# An antibody interface on (R)-specific enoyl-CoA hydratase

This site on (R)-specific enoyl-CoA hydratase mixes exposed loop backbone, charged side chains and small hydrophobic patches. An antibody Fv covering it must make up for the water it displaces from polar groups while fitting the nonpolar surfaces between them. All structures and binding outcomes here come from computation, not experiment.

Target sequence: MNALNGYDYEDLQLGMTASFAKTITEADIELFAAASGDTNAVHLDEDFAKTTPFGGRIAHGMLTASVISAALANRLPGPGTIYLSQNVRFKAPVRPGETVQVTVTVTGLHPEKQRVALSTVGKVQDRIVVDGDALVMPTSAKPRMR

Starting Fv: VH: QVQLQESGPGLVKPSETLSLTCTVSGFIDSYYNYHWVRQAPGKGLEWLGVISSSGITIYNTPFTSRLTISVDTSKNQFSLKLSSVTAADTAVYYCARGRRLVAYHWGQGTLVTVSS VL: EIVLTQSPDFQSVTPKEKVTITCRASQSVEFALHWYQQKPDQSPKLLIKHVNQLFSGIPSRFSGSGSGTDFTLTINSLEAEDAATYYCQQTESDVVTFGQGTKLEIK

Predicted starting complex, target first:
């Protein structure tokens, strides 16, 4: 998907939904640790992670949540959308090699500032791993007003 | 009311380059994307590609080696060049514009015949 | 490539009747499905964008429905001027595709 795809505010309706999936690899975890500075051993050191209740390495919660950003920016509303806020709850760990599928659904349309609320739910198979809500501002299709 | 008008030679010889220009009565606006679509006689619509006002292009897969779309914002024009044409390229060629790859406004179309 | 298959290819219709045209995508296009009308010897004209949003100036007898892979264009109370070929279009993929067309003729 490129800069020309996606939806303007005026194209959106309540209940519209889209999905995006990302397989979280060991390499992705290492890249995220480097990029974010979150070098917690539970993500990077298998010997340490085995001593935790997780029993092995897990992805950063924020790496899992970052797939929500991809769903919003790549699919719905798609390219050009400004990401305003996101709340998240981390429901279960994601392990190296697992695929996170995020579903986003339009739950609110606010015409004054053209803001859109979406529910955002990430799953591995049937297991919810992250959920929350996003507020975004898509591009506008209206001719210049004023 | 915006108008789009296709112009160019109506007859092109095989193996040569088909060249068309679309003139937009207003401006080439960054708000829109600009398309070329063709229709062979008696056939359906075939999307060729799109260009933004800044020159970002997407081409339909069969045409990536032969098709060039360009834009000249100072002349309110965008253009199509299709190289190495054959009789299969005989069609009515439309220019169009819209948002999010939806074509809101269409030119009247121009027939290009590829023949010896 | 996302293939759009319309049904039927051709339909002979009576004025004032309800007409339904379908478009099926080879994979989900979410809500990025649009409908165009082309009358004989004319350019295509946008009817409906994003499944069910009537474009400016289009009569309310036209409507659209569906999501994902299965979409329907409906003409409620057909008028003689609606004799045309109808195309669906998807814009979910970078590469835009059209359906093969459905031709409506008046009986």
């Amino acid at each position: 998907m490129n800069a020309l795809n996606g939806y303007d505010y005026e194209d959106l309706q309540l209940g519209m939904t889209a999905s995006f999936a990302k397989t979280i690899t060991e390499a992705d975890i290492e890249l995220f640790a480097a990029a974010s500075g979150d070098t917690n051993a539970v993500h990077l050191d298998e010997d340490f992670a085995k001593t935790t209740p997780f029993g092995g390495r897990i992805a950063h919660g924020m790496l899992t949540a970052s797939v929500i950003s991809a769903a919003l920016a790549n699919r719905l509303p798609g390219p050009g959308t400004i990401y305003l806020s996101q709340n998240v709850r981390f429901k279960a760990p994601v392990r190296p090699g697992e695929t996170v599928q995020v579903t986003v659904t339009v739950t609110g349309l606010h015409p004054e500032k053209q803001r859109v609320a979406l529910s955002t739910v990430g799953k591995v198979q049937d297991r919810i791993v992250v959920d929350g809500d996003a507020l975004v501002m898509p591009t506008s299709a209206k001719p210049r007003m004023r | 009311q915006v108008q789009l008008q296709e112009s160019g030679p109506g007859l092109v010889k095989p193996s040569e380059t088909l060249s068309l220009t679309c003139t937009v009565s207003g401006f080439i606006d960054s708000y829109y994307n600009y398309h070329w679509v063709r229709q062979a006689p008696g056939k359906g619509l075939e999307w060729l590609g799109v260009i933004s006002s800044s020159g970002i292009t997407i081409y339909n897969t069969p045409f990536t080696s032969r098709l060039t779309i360009s834009v000249d914002t100072s002349k309110n024009q965008f253009s199509l060049k299709l190289s190495s044409v054959t009789a299969a390229d005989t069609a009515v060629y439309y220019c169009a514009r819209g948002r999010r790859l939806v074509a809101y406004h269409w030119g009247q179309g121009t027939l290009v015949t590829v023949s010896s | 490539e996302i293939v759009l298959t319309q049904s039927p290819d051709f339909q002979s219709v009576t004025p004032k009747e309800k007409v339904t045209i379908t478009c099926r995508a080879s994979q989900s296009v979410e809500f990025a499905l649009h409908w165009y009308q082309q009358k004989p010897d004319q350019s295509p004209k946008l009817l409906i964008k994003h499944v069910n949003q009537l474009f400016s100036g289009i009569p309310s007898r036209f409507s659209g429905s569906g999501s994902g892979t299965d979409f329907t264009l409906t003409i409620n109370s057909l008028e003689a001027e609606d004799a045309a070929t109808y195309y669906c279009q998807q814009t979910e993929s970078d590469v835009v595709t059209f359906g093969q067309g459905t031709k409506l003729e008046i009986k």

Numbering is sequential along each chain. Antibody residues are marked heavy or light; all others belong to the target.

## Heavy loops near D8 and A141

The first mutant changes R to Y at heavy position 99 and S to E at light position 93. Against the starting design, it loses heavily on predicted affinity. Heavy R99 originally forms a salt bridge with D8, and the light S93 backbone hydrogen-bonds to N5. The mutant cannot be placed reliably, so blaming the missing charge pair is an inference.

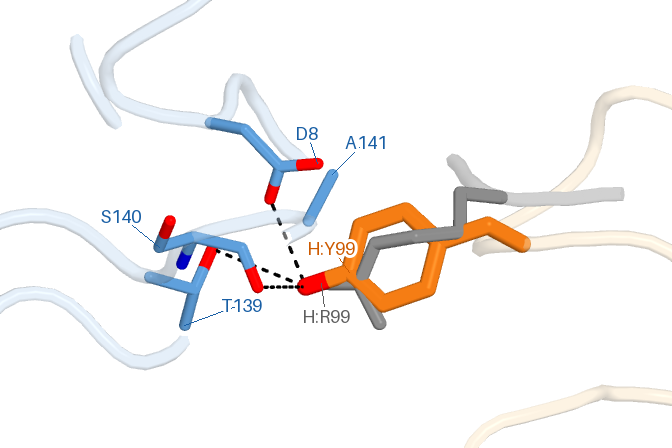
R to Y at heavy position 99, with the old side chain gray, the new one orange, and target D8, T139, S140 and A141 blue. These views use one predicted model apiece and draw its polar contacts as dashes; a bond that most other predictions lack is treated as absent in the text.

With Y to R at heavy position 31 and A to Q at light position 32, modelled binding is greatly enhanced. Heavy Y31 hydrogen-bonds to the A141 backbone and rests against A141 and K142, whereas arginine only grazes A141 and P143. Light Q32 turns alanine's marginal contact with Y7 into packing and hydrogen-bonds to the G6 backbone. Glutamine looks the likelier contributor, though neither substitution is isolated. Both carry forward.

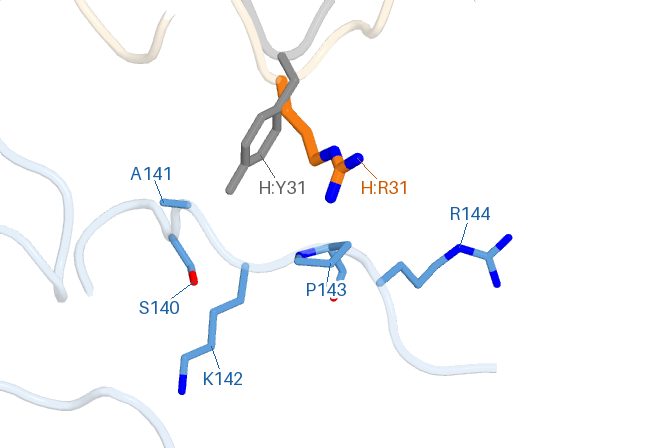
Y to R at heavy position 31, beside target S140 through R144.

## Around L4 and Y7

Next come Y to K at heavy position 104 and Q to K at light position 32. The predicted outcome is essentially no change in affinity. Heavy position 104 makes no lasting contact either way. Light K32 still lies against Y7 and hydrogen-bonds to N5 instead of G6, suggesting that either donor can serve. Neither substitution is kept.

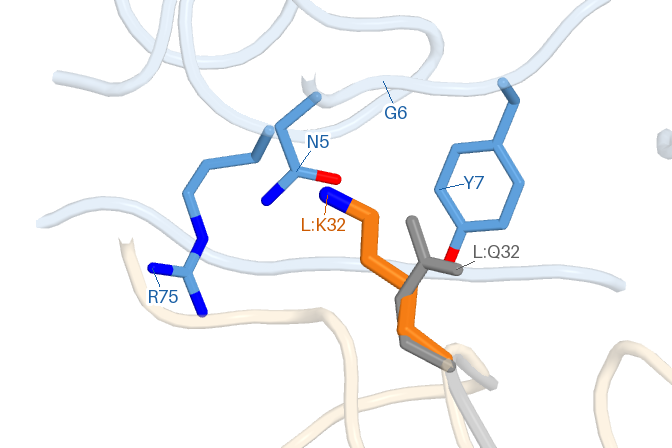
Q to K at light position 32, with target N5, G6, Y7 and R75.

Changing S to W at heavy position 52 and F to K at light position 31 loses heavily on predicted affinity against the best design so far. Beforehand, heavy S52 brushes L4, while light F31 nestles against Y7 and M16. No dependable complex emerges; crowding by tryptophan and lost aromatic packing are both plausible causes.

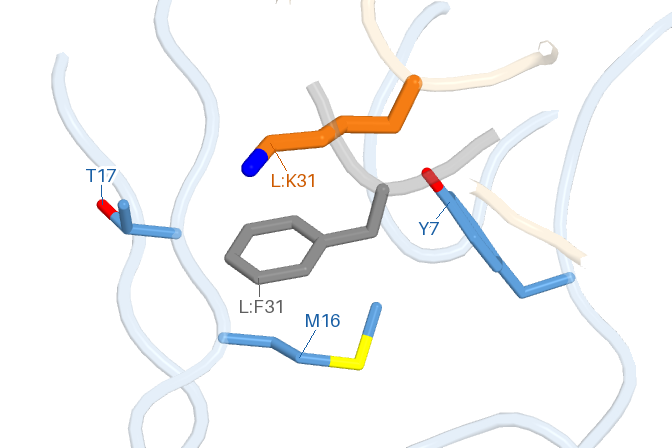
F to K at light position 31, with target Y7, M16 and T17.

With L to N at heavy position 101 and S to Y at light position 93, expected binding is diminished. Leucine's packing against L4 dwindles to a glancing contact, and light Y93 loses serine's faint touch on N5. Light T91 also loses its backbone hydrogen bond to N5. Poorer hydrophobic cover for L4 may contribute.

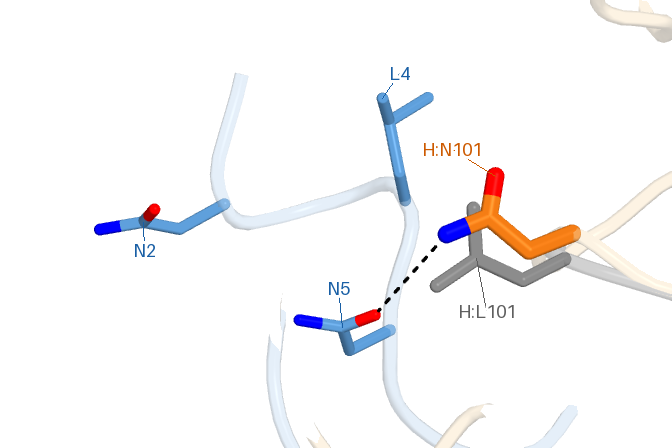
L to N at heavy position 101, with target N2, L4 and N5.

## Across the target's terminal segments

For R to F at heavy position 100 and L to Y at heavy position 101, the prediction is a loss of affinity. Heavy R100 pairs with D8 and hydrogen-bonds to T139 and the backbones of N5, Y7 and P79. Phenylalanine offers only packing. Heavy Y101 retains contact with L4 and adds a hydrogen bond to N2, apparently too little compensation.

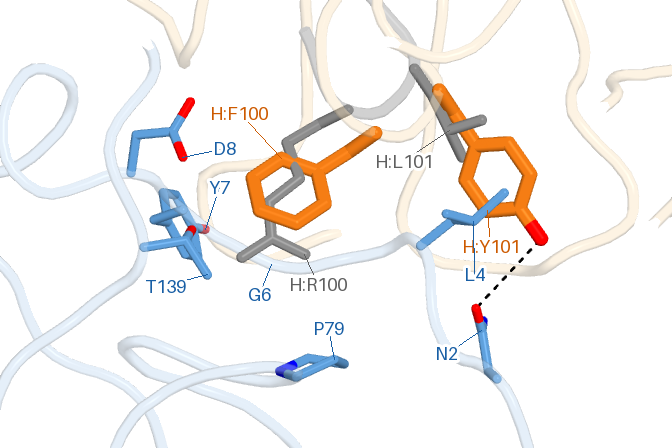
R to F at heavy position 100 and L to Y at heavy position 101, with target N2, L4, Y7 and D8.

The mutant with R to W at heavy position 31 and T to L at light position 91 loses on computed affinity to the best design so far. Tryptophan packs against K142 and P143, where arginine has little contact. Light L91 preserves the backbone hydrogen bond to N5, although light E92 loses its own. These contacts do not clearly explain the decline.

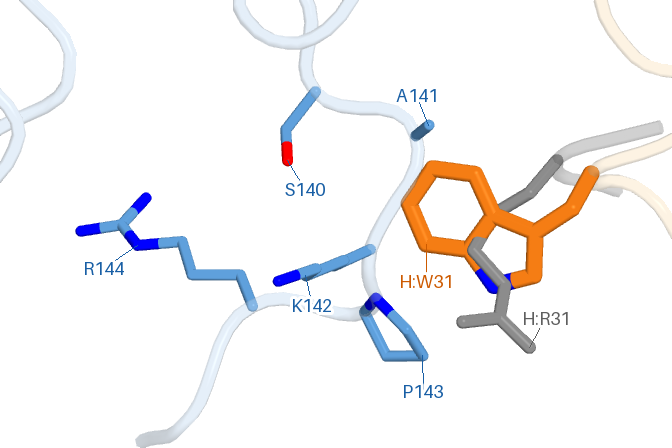
R to W at heavy position 31, beside target S140 through R144.

With N to P at heavy position 33 and F to R at light position 31, predicted binding is sharply diminished. Proline, like asparagine, sits against L4. Light R31 keeps M16 and hydrogen-bonds to Q13 but gives up Y7. Lost ring packing would fit the earlier lysine result, though proline may also strain its loop.

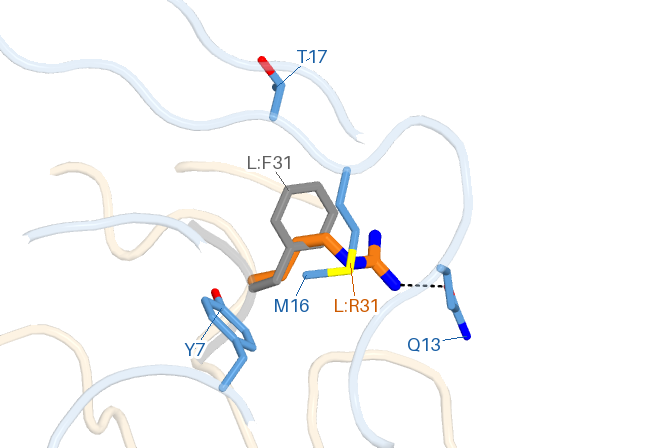
F to R at light position 31, with target Y7, Q13, M16 and T17.

For R to Q at heavy position 99 and R to W at heavy position 100, the predicted outcome is a large loss of affinity. Both salt bridges to D8 depend on these arginines, and neutral replacements cannot form them. That is a likely explanation, but there is no trustworthy bound structure to check.

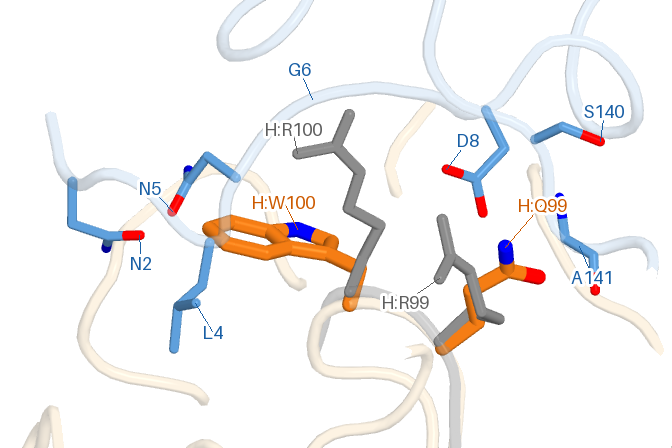
R to Q at heavy position 99 and R to W at heavy position 100, laid onto the earlier design's pose near target N5, D8 and S140.

Against the best design so far, R to M at heavy position 99 with Q to L at light position 32 loses heavily on modelled affinity. Methionine still touches A141 but lacks the D8 salt bridge and the S140 backbone hydrogen bond. Leucine still touches Y7 but cannot bond to G6. Packing alone seems unable to replace this polar chemistry.

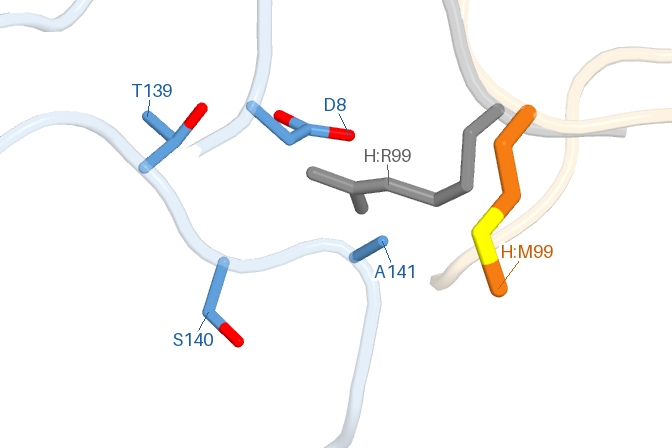
R to M at heavy position 99, with target D8, T139, S140 and A141.

With R to Y at heavy position 100 and F to V at light position 31, expected binding is diminished. Tyrosine preserves hydrogen bonds to P79 and T139, but not those to N5 and Y7 or the D8 salt bridge. Valine still contacts Y7 and M16. The missing charge or valine's smaller surface could be responsible.

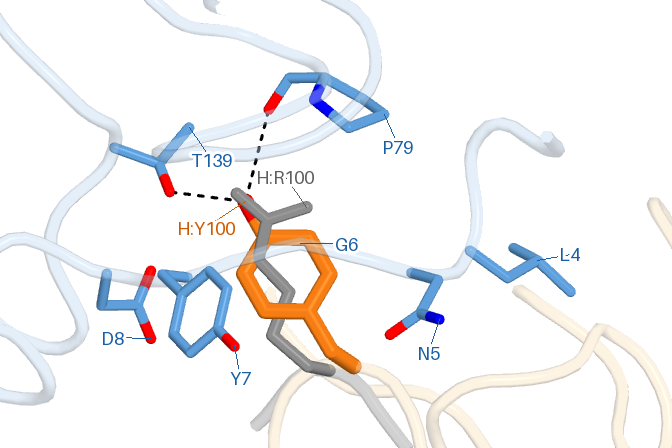
R to Y at heavy position 100, with target L4 through D8, P79 and T139.

For R to Y at heavy position 31 and N to Y at heavy position 33, the prediction is a loss of affinity. Heavy Y31 lies along K142, P143 and R144, engaging more than arginine does, and heavy Y33 keeps L4. However, heavy R99 stops packing against A141 and heavy R100 releases N5, suggesting that the rings disturb the central contacts.

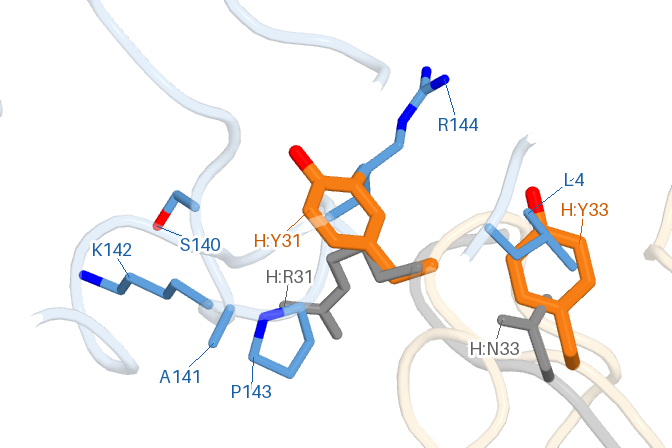
R to Y at heavy position 31 and N to Y at heavy position 33, with target L4 and S140 through R144.

The mutant with R to K at heavy position 100 and A to L at heavy position 103 wins on predicted affinity against the best design so far. Lysine stays positive and retains hydrogen bonds to N5, P79 and T139, but packs against D8 without a salt bridge. Heavy position 103 remains without stable contact. Light E30 gains a hydrogen bond to the S19 backbone, while light T91 loses its bond to N5. The contacts leave the gain unexplained. Both substitutions carry forward.

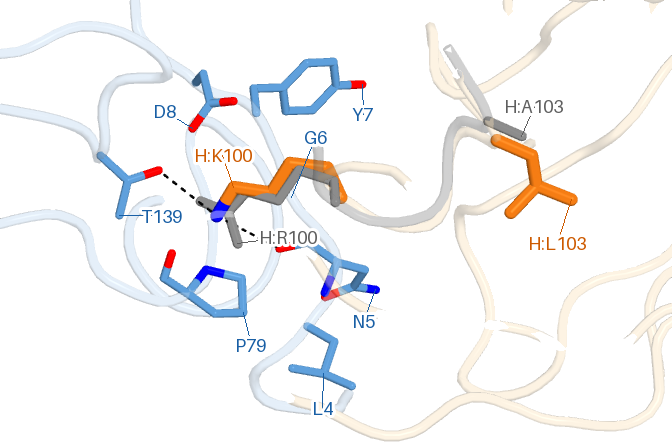
R to K at heavy position 100 and A to L at heavy position 103, with target N5, D8, P79 and T139.

## The light chain near D11 and R75

With Q to V at light position 32 and K to N at light position 49, modelled binding is diminished. Valine keeps Y7 but forfeits the G6 hydrogen bond, as leucine does. At light position 49, in the framework, a salt bridge to D11 becomes a hydrogen bond. Either polar loss could matter.

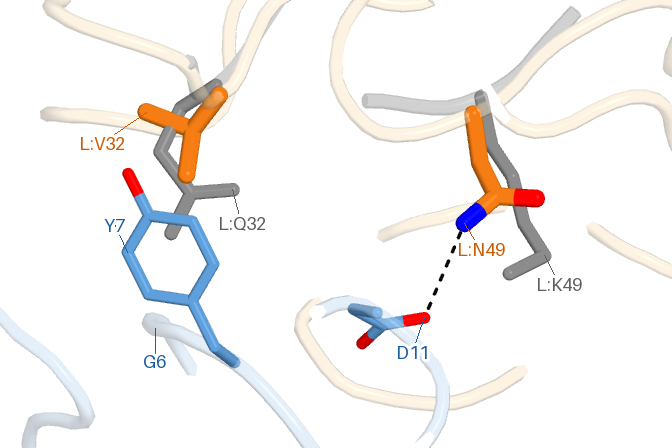
Q to V at light position 32 and K to N at light position 49, with target G6, Y7 and D11.

For H to Y at light position 50 and E to F at light position 92, the predicted outcome is a gain of affinity. Tyrosine keeps histidine's contacts with Y7 and D11 and adds a hydrogen bond to the G6 backbone. Phenylalanine trades the R75 salt bridge and a backbone bond to N5 for packing against R75. Tyrosine's reach or a cation–aromatic attraction may explain the gain. Both substitutions are kept.

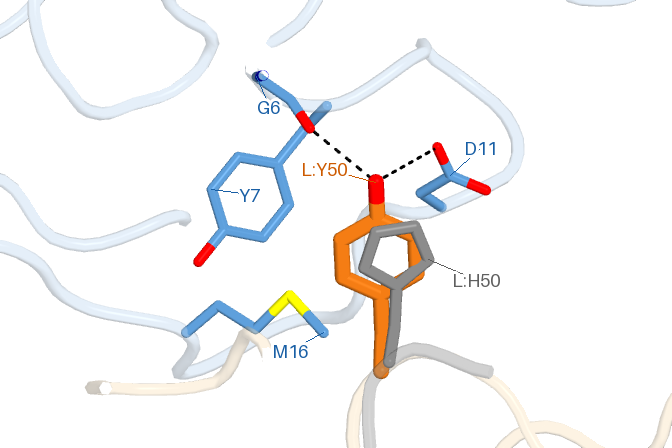
H to Y at light position 50, with target G6, Y7, D11 and M16.

## The whole interface

The best design overall carries heavy R31, K100 and L103 with light Q32, Y50 and F92. Its interface is confidently modelled, and its predicted binding is far better than the starting design's.

Final Fv: VH: QVQLQESGPGLVKPSETLSLTCTVSGFIDSRYNYHWVRQAPGKGLEWLGVISSSGITIYNTPFTSRLTISVDTSKNQFSLKLSSVTAADTAVYYCARGRKLVLYHWGQGTLVTVSS VL: EIVLTQSPDFQSVTPKEKVTITCRASQSVEFQLHWYQQKPDQSPKLLIKYVNQLFSGIPSRFSGSGSGTDFTLTINSLEAEDAATYYCQQTFSDVVTFGQGTKLEIK

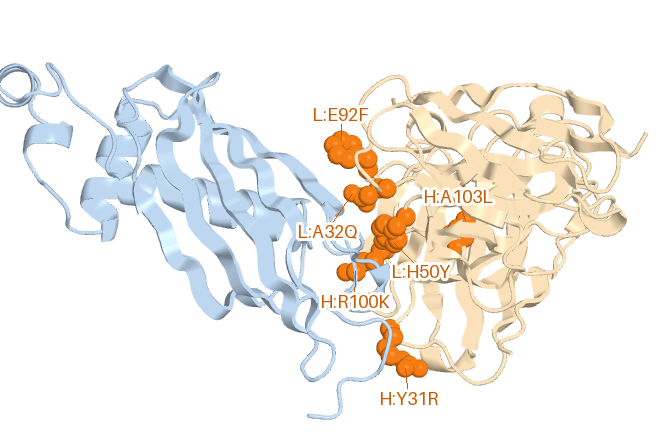
The final complex, with the target pale blue, the antibody pale orange, and side chains that differ from the start as orange spheres.

Because substitutions come in pairs, individual preferences remain inferences. The predictions favor positive side chains facing the target's aspartates: heavy R99 and lysine or arginine at heavy position 100 near D8, and light K49 at D11. They favor hydrogen-bond donors toward N5 and G6, with glutamine or lysine at light position 32 and tyrosine at light position 50. Nonpolar packing comes from light F31 against Y7 and M16, heavy L101 beside L4 and N5, and light F92 against R75.

They disfavor neutral replacements at heavy position 99, aromatics at heavy positions 31 and 100, positive charge at light position 31, and aliphatic side chains at light position 32. Extra packing around K142 and P143 brings no predicted benefit in these mutants, so the polar contacts along N5 through D11 deserve priority.